# Tuning a minibinder against a 4-vinyl reductase domain

The starting design is a helical minibinder of 67 residues that lies with its second and third helices against a helical face of its target, a 4-vinyl reductase (4VR) domain-containing protein from Spirochaetota.

Target sequence: MKITFNQQFDSERMRQYINQDPSVLHCHHYATLYTKLALDMQELQAPRLLSESMEEAMYTVFKKYFVCDNISSLQDKIKVTEEIFRLTGLGLLEIRFNSERGSAVMKHSHLDEGWIKKWGHAKHPVNFTGQGYIAAAFAVISDEWIGSYEVKEIKSIVCGDSFSEFSVQKKDGRN

Starting binder: MSEPEIIIEQAKELLEKVDNPDLREFLKQIIPKAEEWAKTGEKKGITMDDIVPGYFYYKMAKAKENS

In silico complex, binder last:
């Protein structure tokens, strides 16, 4: 069920919304639809564009949250990015942070579950928004600019793996 | 063209290509929101559910300009 909306994009409203509940489940249904669109538009490299779109959105959310809630320690930053994933109903995310080469694991991914329900198993990973989420998380945790990290999904629940896993590398981000 | 106008044009173009009825309905939902944004300069009625796909439509339109 969709919850709306009166206007409420401040950090306190975001936190209250995050502390509420399963109404966020509706967002995963839509995410599978535009993920499918991205996969169908390979000529535009749409999967990368979708990952970048999620990264841009979540980078802003994390930066505002860290400032407004005085989140400054490495451990707290990691925990916040993991908890926002869970509280917004995206699944269960574990960030294995390293500022140069890290990884992330999703034991549970509502996007991948929704994909399987709609289209069955896939031959290749499809969680492009998950890649963007994790890229944003690493960038804000390390206090780097947006786009500082490259993320690849290397194991995926939609492919039959028991969990999804992402490799993360810091870009040498010149030009 | 403004950012919301680019999003509107891209969403309408995608509607000409997409057959899945749920995806078509989802593409249609952004158009009136982006039209209001273009008219007023304010993102009224735009939620987190709209931001990622809106950025995505914008980026697809820009990628076509550079191809």

On the binder's second helix, Leu23 and Phe26 cover the target's Leu33, Leu37, Tyr30 and Tyr34. On the third, Phe56 sits among the target's Leu37, Ala38, Ala46, Leu49 and Leu50. Salt bridges join binder Asp22 to target Lys118 and binder Lys59 to target Glu56.

All structures and effects here come from computation, not experiment. Each step mutates the baseline, the best binder so far.

## Step 1: leucine 23 to tyrosine, phenylalanine 56 to leucine

This variant is predicted to be a far weaker binder than the start. It cannot be placed reliably on the target, so its contacts are unknown. Both mutations alter residues lying against target Leu37, and their effects cannot be separated.

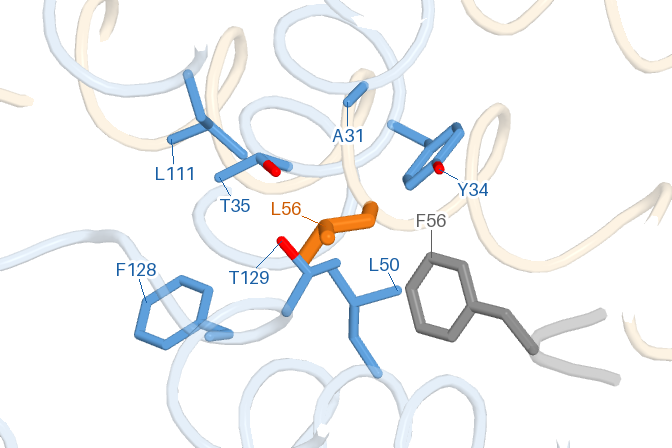
Phenylalanine 56 to leucine, overlaid on the earlier pose near target Tyr34 and Leu50, with the old side chain gray, the new one orange and target residues blue. Dashes in these pictures mark polar contacts in a single prediction; a bond that most other predictions lack is treated as absent in the text.

## Step 2: leucine 23 to tyrosine, methionine 48 to isoleucine

The modelled interface is much less stable, again without a dependable placement. In the baseline, binder Leu23 meets target Leu33 and Leu37, and binder Met48 reaches target Val61. Tyrosine is common to both setbacks, which is suggestive but not proof.

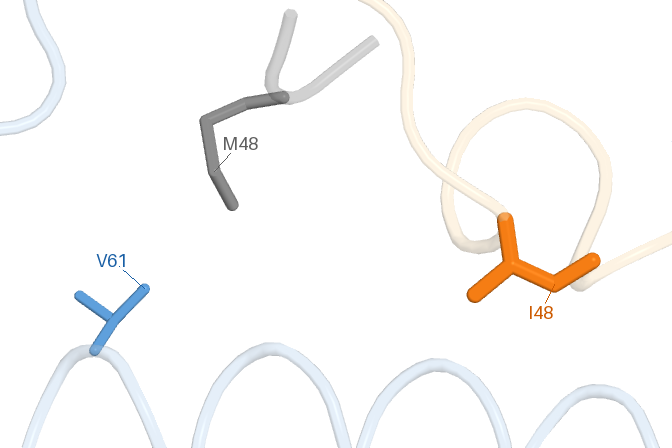
Methionine 48 to isoleucine, overlaid on the earlier pose beside target Val61.

## Step 3: threonine 47 to methionine, lysine 64 to methionine

Carrying these methionines, the binder is expected to attach far less firmly. Its Met47 grazes target Tyr17, where threonine had no lasting contact, and its Met64 keeps the lysine's contact with target Leu44. The whole binder shifts, gaining some contacts but losing others, including the hydrogen bond from its Gln29 to target Tyr30.

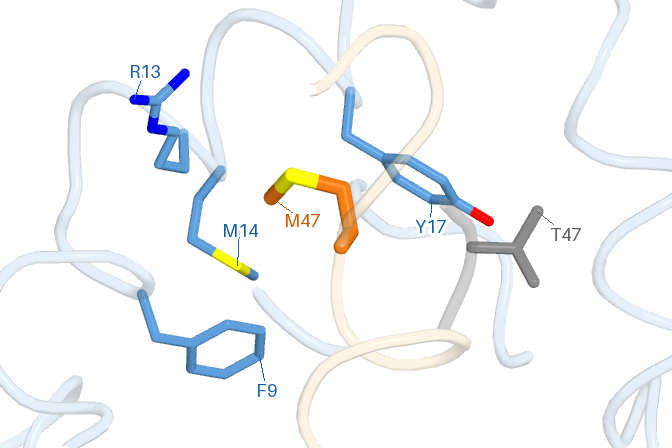
Threonine 47 to methionine near target Met14 and Tyr17, with the old binder overlaid on the new pose.

## Step 4: phenylalanine 26 to leucine, proline 53 to alanine

This variant is the stronger predicted binder and becomes the baseline. Its Leu26 keeps the ring's contacts with target Tyr30 and Tyr34 and adds Leu33. Its Ala53 rests against target Tyr34 as proline did, and binder Asp49 now reaches target Tyr30.

Leucine may fit this surface more closely, while alanine restores a backbone amide that could steady the third helix. The credit belongs to the pair.

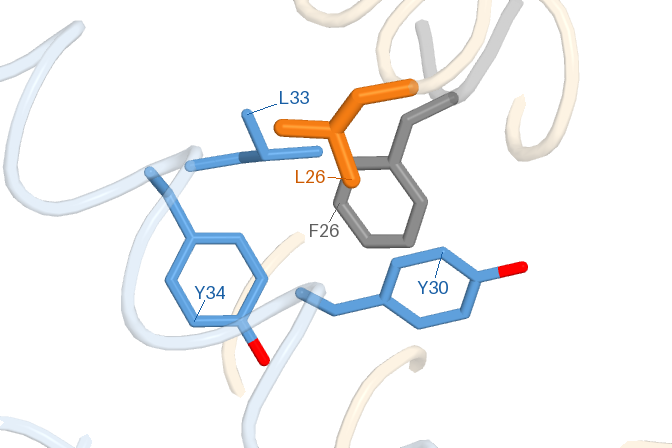
Phenylalanine 26 to leucine against target Tyr30, Leu33 and Tyr34.

## Step 5: aspartate 49 to leucine, methionine 60 to phenylalanine

The computed interface is far less stable, and no convincing complex emerges. Binder Asp49 lay against target Cys27 and Tyr30, and binder Met60 against target Leu44 and Leu49. A rigid ring may fit poorly where flexible methionine sat, though either mutation could be responsible.

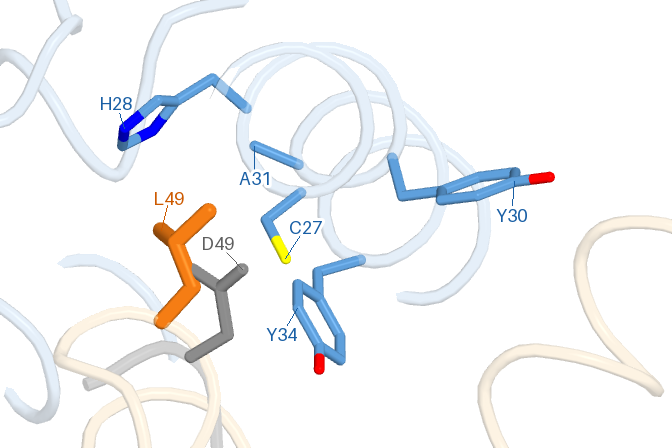
Aspartate 49 to leucine near target Cys27, Tyr30 and Tyr34.

## Step 6: glutamine 29 to tyrosine, methionine 48 to lysine

The binder is predicted to hold much less firmly, and its position is uncertain. The mutations remove the amide that hydrogen-bonds to target Tyr30 and put a charge where methionine skimmed target Ala57, Met58 and Val61. Either could be costly.

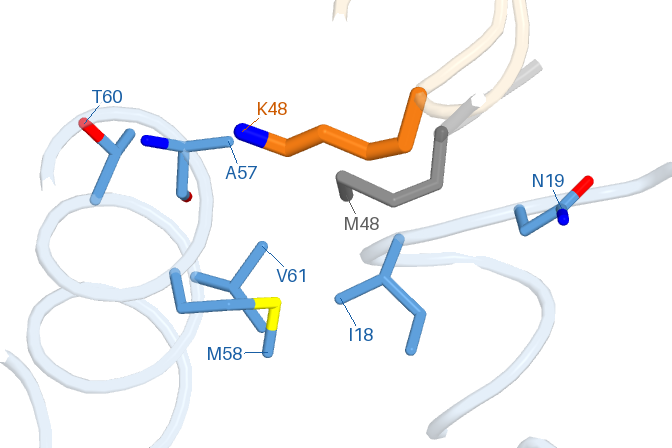
Methionine 48 to lysine, overlaid on the earlier pose near target Ala57, Met58 and Val61.

## Step 7: tyrosine 55 to serine, phenylalanine 56 to leucine

This variant is predicted to bind more strongly, and both mutations are carried forward. Binder Ser55 gives up the tyrosine's contacts with target Glu56 and Ala57 but hydrogen-bonds to target Ser53. Binder Leu56 touches less than phenylalanine did, yet retains target Leu49, Leu50 and the backbone hydrogen bond to Ser53.

Elsewhere, binder Leu26 reaches target Leu37, binder Asp49 meets target Tyr34, and binder Asp50 hydrogen-bonds to target Tyr30. Shedding two rings may let the helix seat better. Leu56 also appeared in step 1, so its value seems to depend on context.

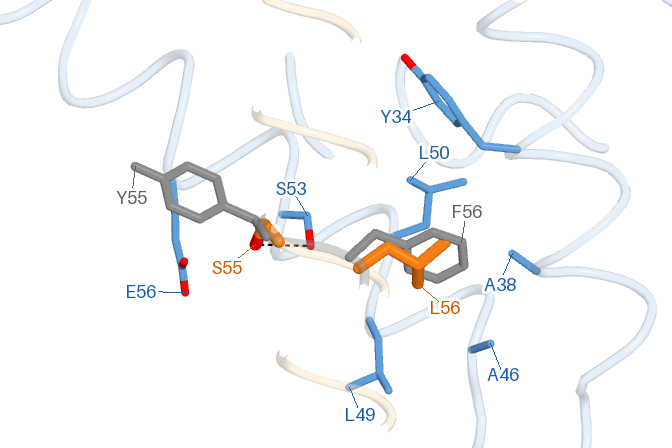
Tyrosine 55 to serine and phenylalanine 56 to leucine beside target Leu49, Leu50 and Ser53.

## Step 8: leucine 23 to tyrosine, methionine 48 to isoleucine

On the new baseline, this pair gives a less stable modelled interface. Binder Tyr23 trades the leucine's contacts with target Leu33 and Lys36 for Leu37 and a hydrogen bond to Asp40. Binder Ile48 only brushes target Met54 and Met58, where methionine lay against Met58. The new bond apparently cannot offset the looser fit.

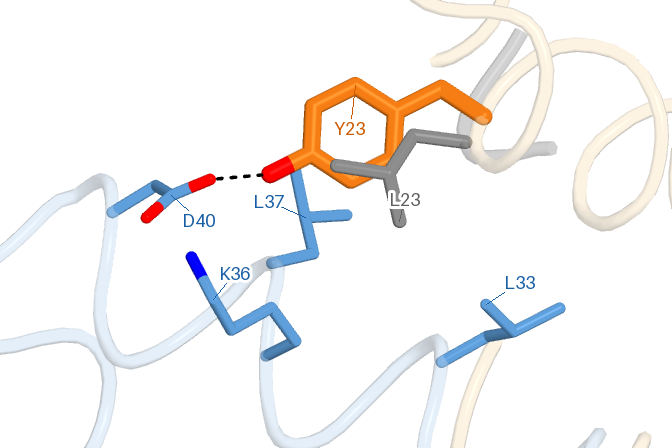
Leucine 23 to tyrosine among target Leu33, Lys36, Leu37 and Asp40.

## Step 9: leucine 23 to tyrosine, leucine 27 to isoleucine

The binder is expected to attach less firmly. Its Ile27 keeps the leucine's contact with target Leu37, while its Tyr23 again leaves target Leu33 and bonds to Asp40. The salt bridge to target Lys118 disappears. Every variant with Tyr23 has fared worse, suggesting the ring is too bulky here, although it is never tested alone.

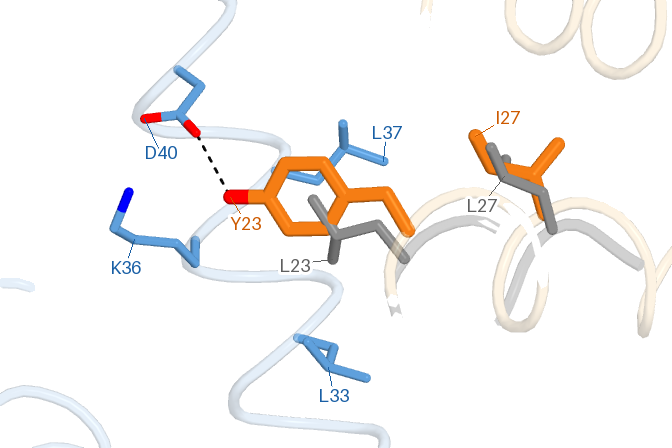
Leucine 23 to tyrosine and leucine 27 to isoleucine near target Leu33, Leu37 and Asp40.

## Step 10: methionine 48 to isoleucine, tyrosine 57 to phenylalanine

This variant is the weaker predicted binder. Both new side chains keep their partners, Ile48 with target Met58 and Phe57 with target Leu37, so the direct contacts do not explain the decline. Small rearrangements may contribute, as binder Leu23 loses target Lys36 and binder Leu26 loses target Leu37.

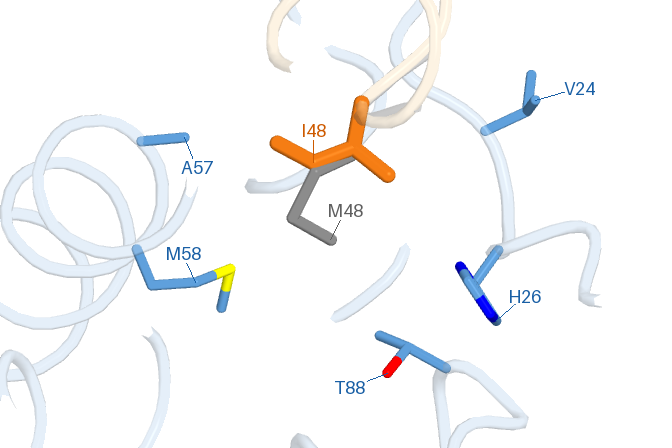
Methionine 48 to isoleucine near target Ala57 and Met58.

## Step 11: leucine 26 to asparagine, tyrosine 57 to methionine

The computed interface is less stable. Binder Leu26 spanned target Tyr30, Leu33, Tyr34 and Leu37, but polar asparagine keeps only Tyr30. Binder Met57 fails to maintain the tyrosine's contact with target Leu37. Together they probably leave this hydrophobic patch poorly covered.

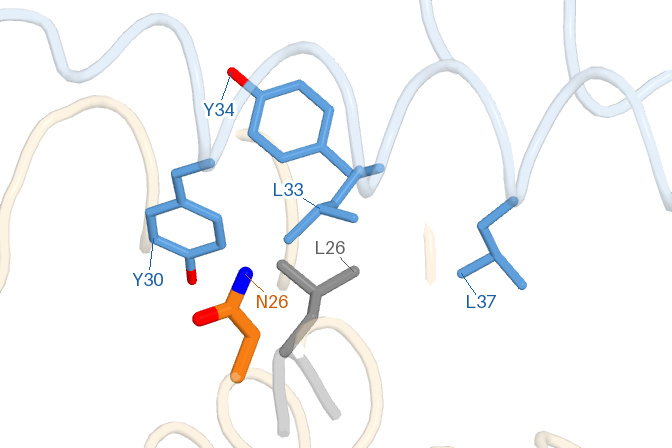
Leucine 26 to asparagine facing target Tyr30, Leu33, Tyr34 and Leu37.

## Step 12: glutamate 9 to lysine, aspartate 49 to glycine

The binder is predicted to hold about as firmly as before, and the baseline stays. Its position 9 has no persistent target contact with either charge. Glycine gives up the aspartate's contact with target Tyr30 and its hydrogen bond to Tyr34, so these appear dispensable, unless the lysine compensates indirectly.

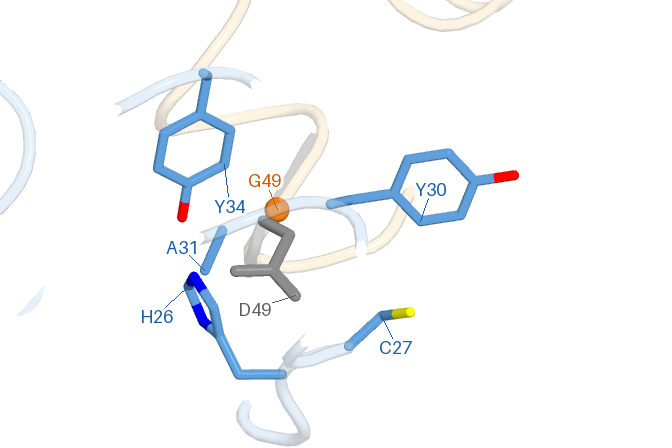
Aspartate 49 to glycine near target Tyr30 and Tyr34.

## Step 13: aspartate 22 to arginine, lysine 59 to leucine

This variant is a far weaker binder in the prediction, with no trustworthy placement. Arginine puts a positive charge where aspartate paired with target Lys118, and leucine cannot pair with target Glu56. Losing both salt bridges is a likely cause.

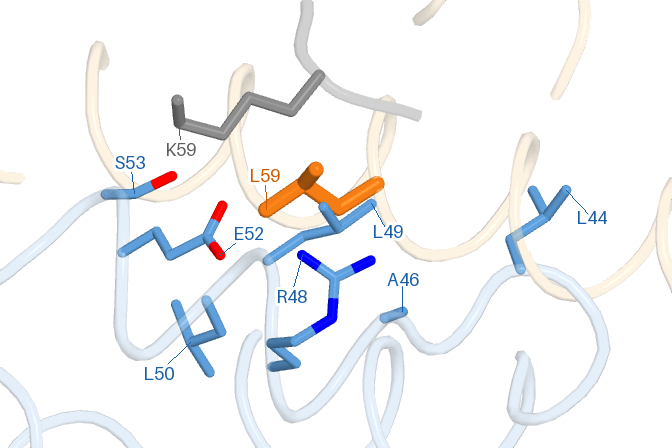
Lysine 59 to leucine, overlaid on the earlier pose near target Leu49, Glu52 and Ser53.

## Step 14: valine 18 to lysine, serine 55 to lysine

The modelled interface is much less stable. Binder Lys18, like valine, only skims target Leu37 and Met41, now also brushing Asp40. Binder Lys55 exchanges the hydrogen bond to target Ser53 for a salt bridge with Glu56 and contact with Ala57. These contacts hardly explain so large a drop, though a long side chain may crowd position 55, as tyrosine perhaps did.

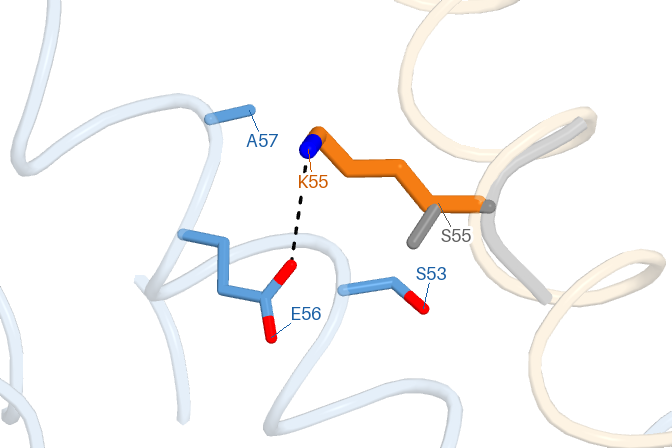
Serine 55 to lysine beside target Ser53, Glu56 and Ala57.

## Step 15: leucine 56 to valine, alanine 63 to threonine

The binder is expected to attach far less firmly and cannot be positioned with confidence. Valine may be too short to reach target Leu49 and Leu50, while threonine replaces an alanine at the fringe of target Leu44 and Leu49. Both newcomers are beta-branched, which could also unsettle the helix.

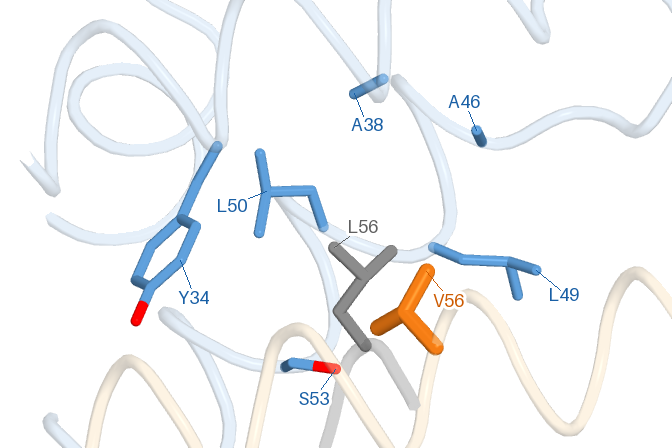
Leucine 56 to valine near target Leu49, Leu50 and Ser53.

## Step 16: isoleucine 30 to glutamine, alanine 53 to valine

This variant is predicted to bind more weakly. Binder Gln30 grazes target Tyr30 as isoleucine did, and binder Val53 still meets target Tyr34, though binder Asp50 loses close contact with target Tyr30. The contacts say little, but valine, like the original proline, suits a helix less well than alanine.

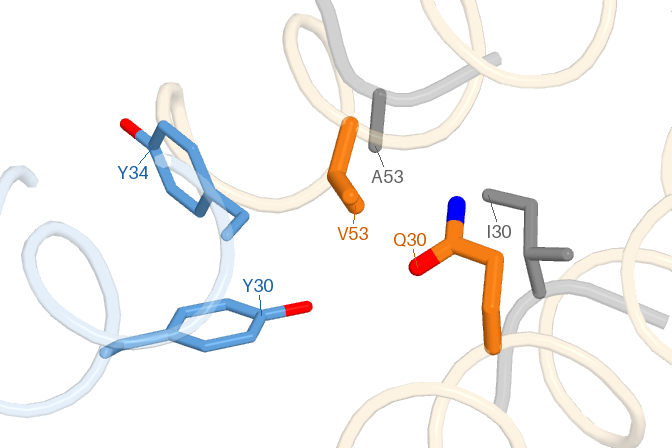
Isoleucine 30 to glutamine and alanine 53 to valine beside target Tyr30 and Tyr34.

## Step 17: isoleucine 51 to leucine, lysine 59 to isoleucine

The predicted interface is far less stable, with no well-defined complex. Binder Ile51 was only marginally in contact with target Ala57, whereas binder Lys59 ran along target Leu49, Glu52 and Ser53 and paired with Glu56. Together with step 13, this casts suspicion on losing the lysine.

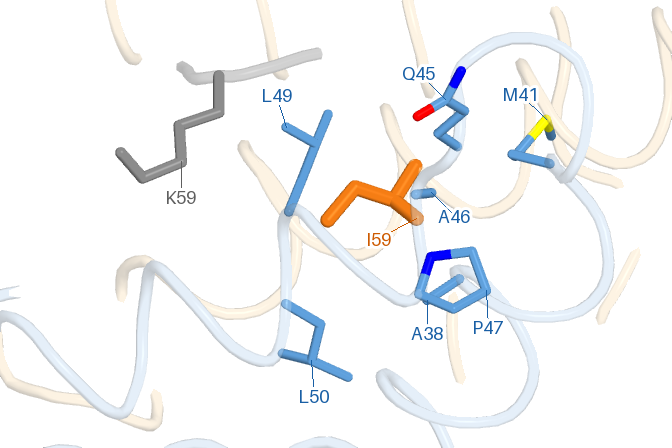
Lysine 59 to isoleucine, overlaid on the earlier pose near target Ala46, Leu49 and Leu50.

## The final design

The best design comes from step 7 and carries phenylalanine 26 to leucine, proline 53 to alanine, tyrosine 55 to serine and phenylalanine 56 to leucine. Its interface is confidently modelled, and it is predicted to bind far better than the start.

Final binder: MSEPEIIIEQAKELLEKVDNPDLRELLKQIIPKAEEWAKTGEKKGITMDDIVAGSLYYKMAKAKENS

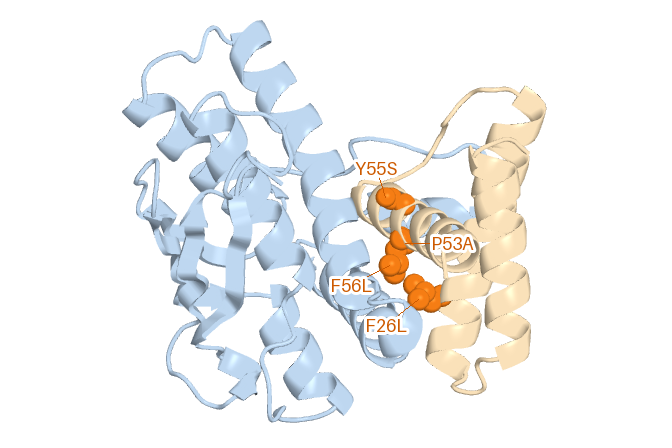
The final complex, with the target pale blue, the binder pale orange and the side chains that differ from the start as orange spheres.

## What this target wants

The predictions favor medium-sized hydrophobic side chains at the center: binder Leu23 against target Leu33 and Lys36, Leu26 across the patch from target Tyr30 to Leu37, and Leu56 against target Leu49 and Leu50. Binder Tyr57 adds cover over target Leu37, and binder Met48 and Met60 meet target Met58 and Leu44, respectively. Small residues suit binder positions 53 and 55, with alanine against target Tyr34 and serine bonding to target Ser53.

Around these, the predictions favor keeping binder Asp22 paired with target Lys118, binder Lys59 with target Glu56, and binder Gln29 and Asp50 bonded to target Tyr30. Binder positions 9 and 49 look more forgiving, though leucine at 49 was part of a large loss.

Since every step changed two residues, the warnings are inferences. In the binder, the predictions argue against tyrosine at 23, a polar residue at 26, long side chains at 55, beta-branching at 48, 53 or 56, and hydrophobic replacements for Lys59.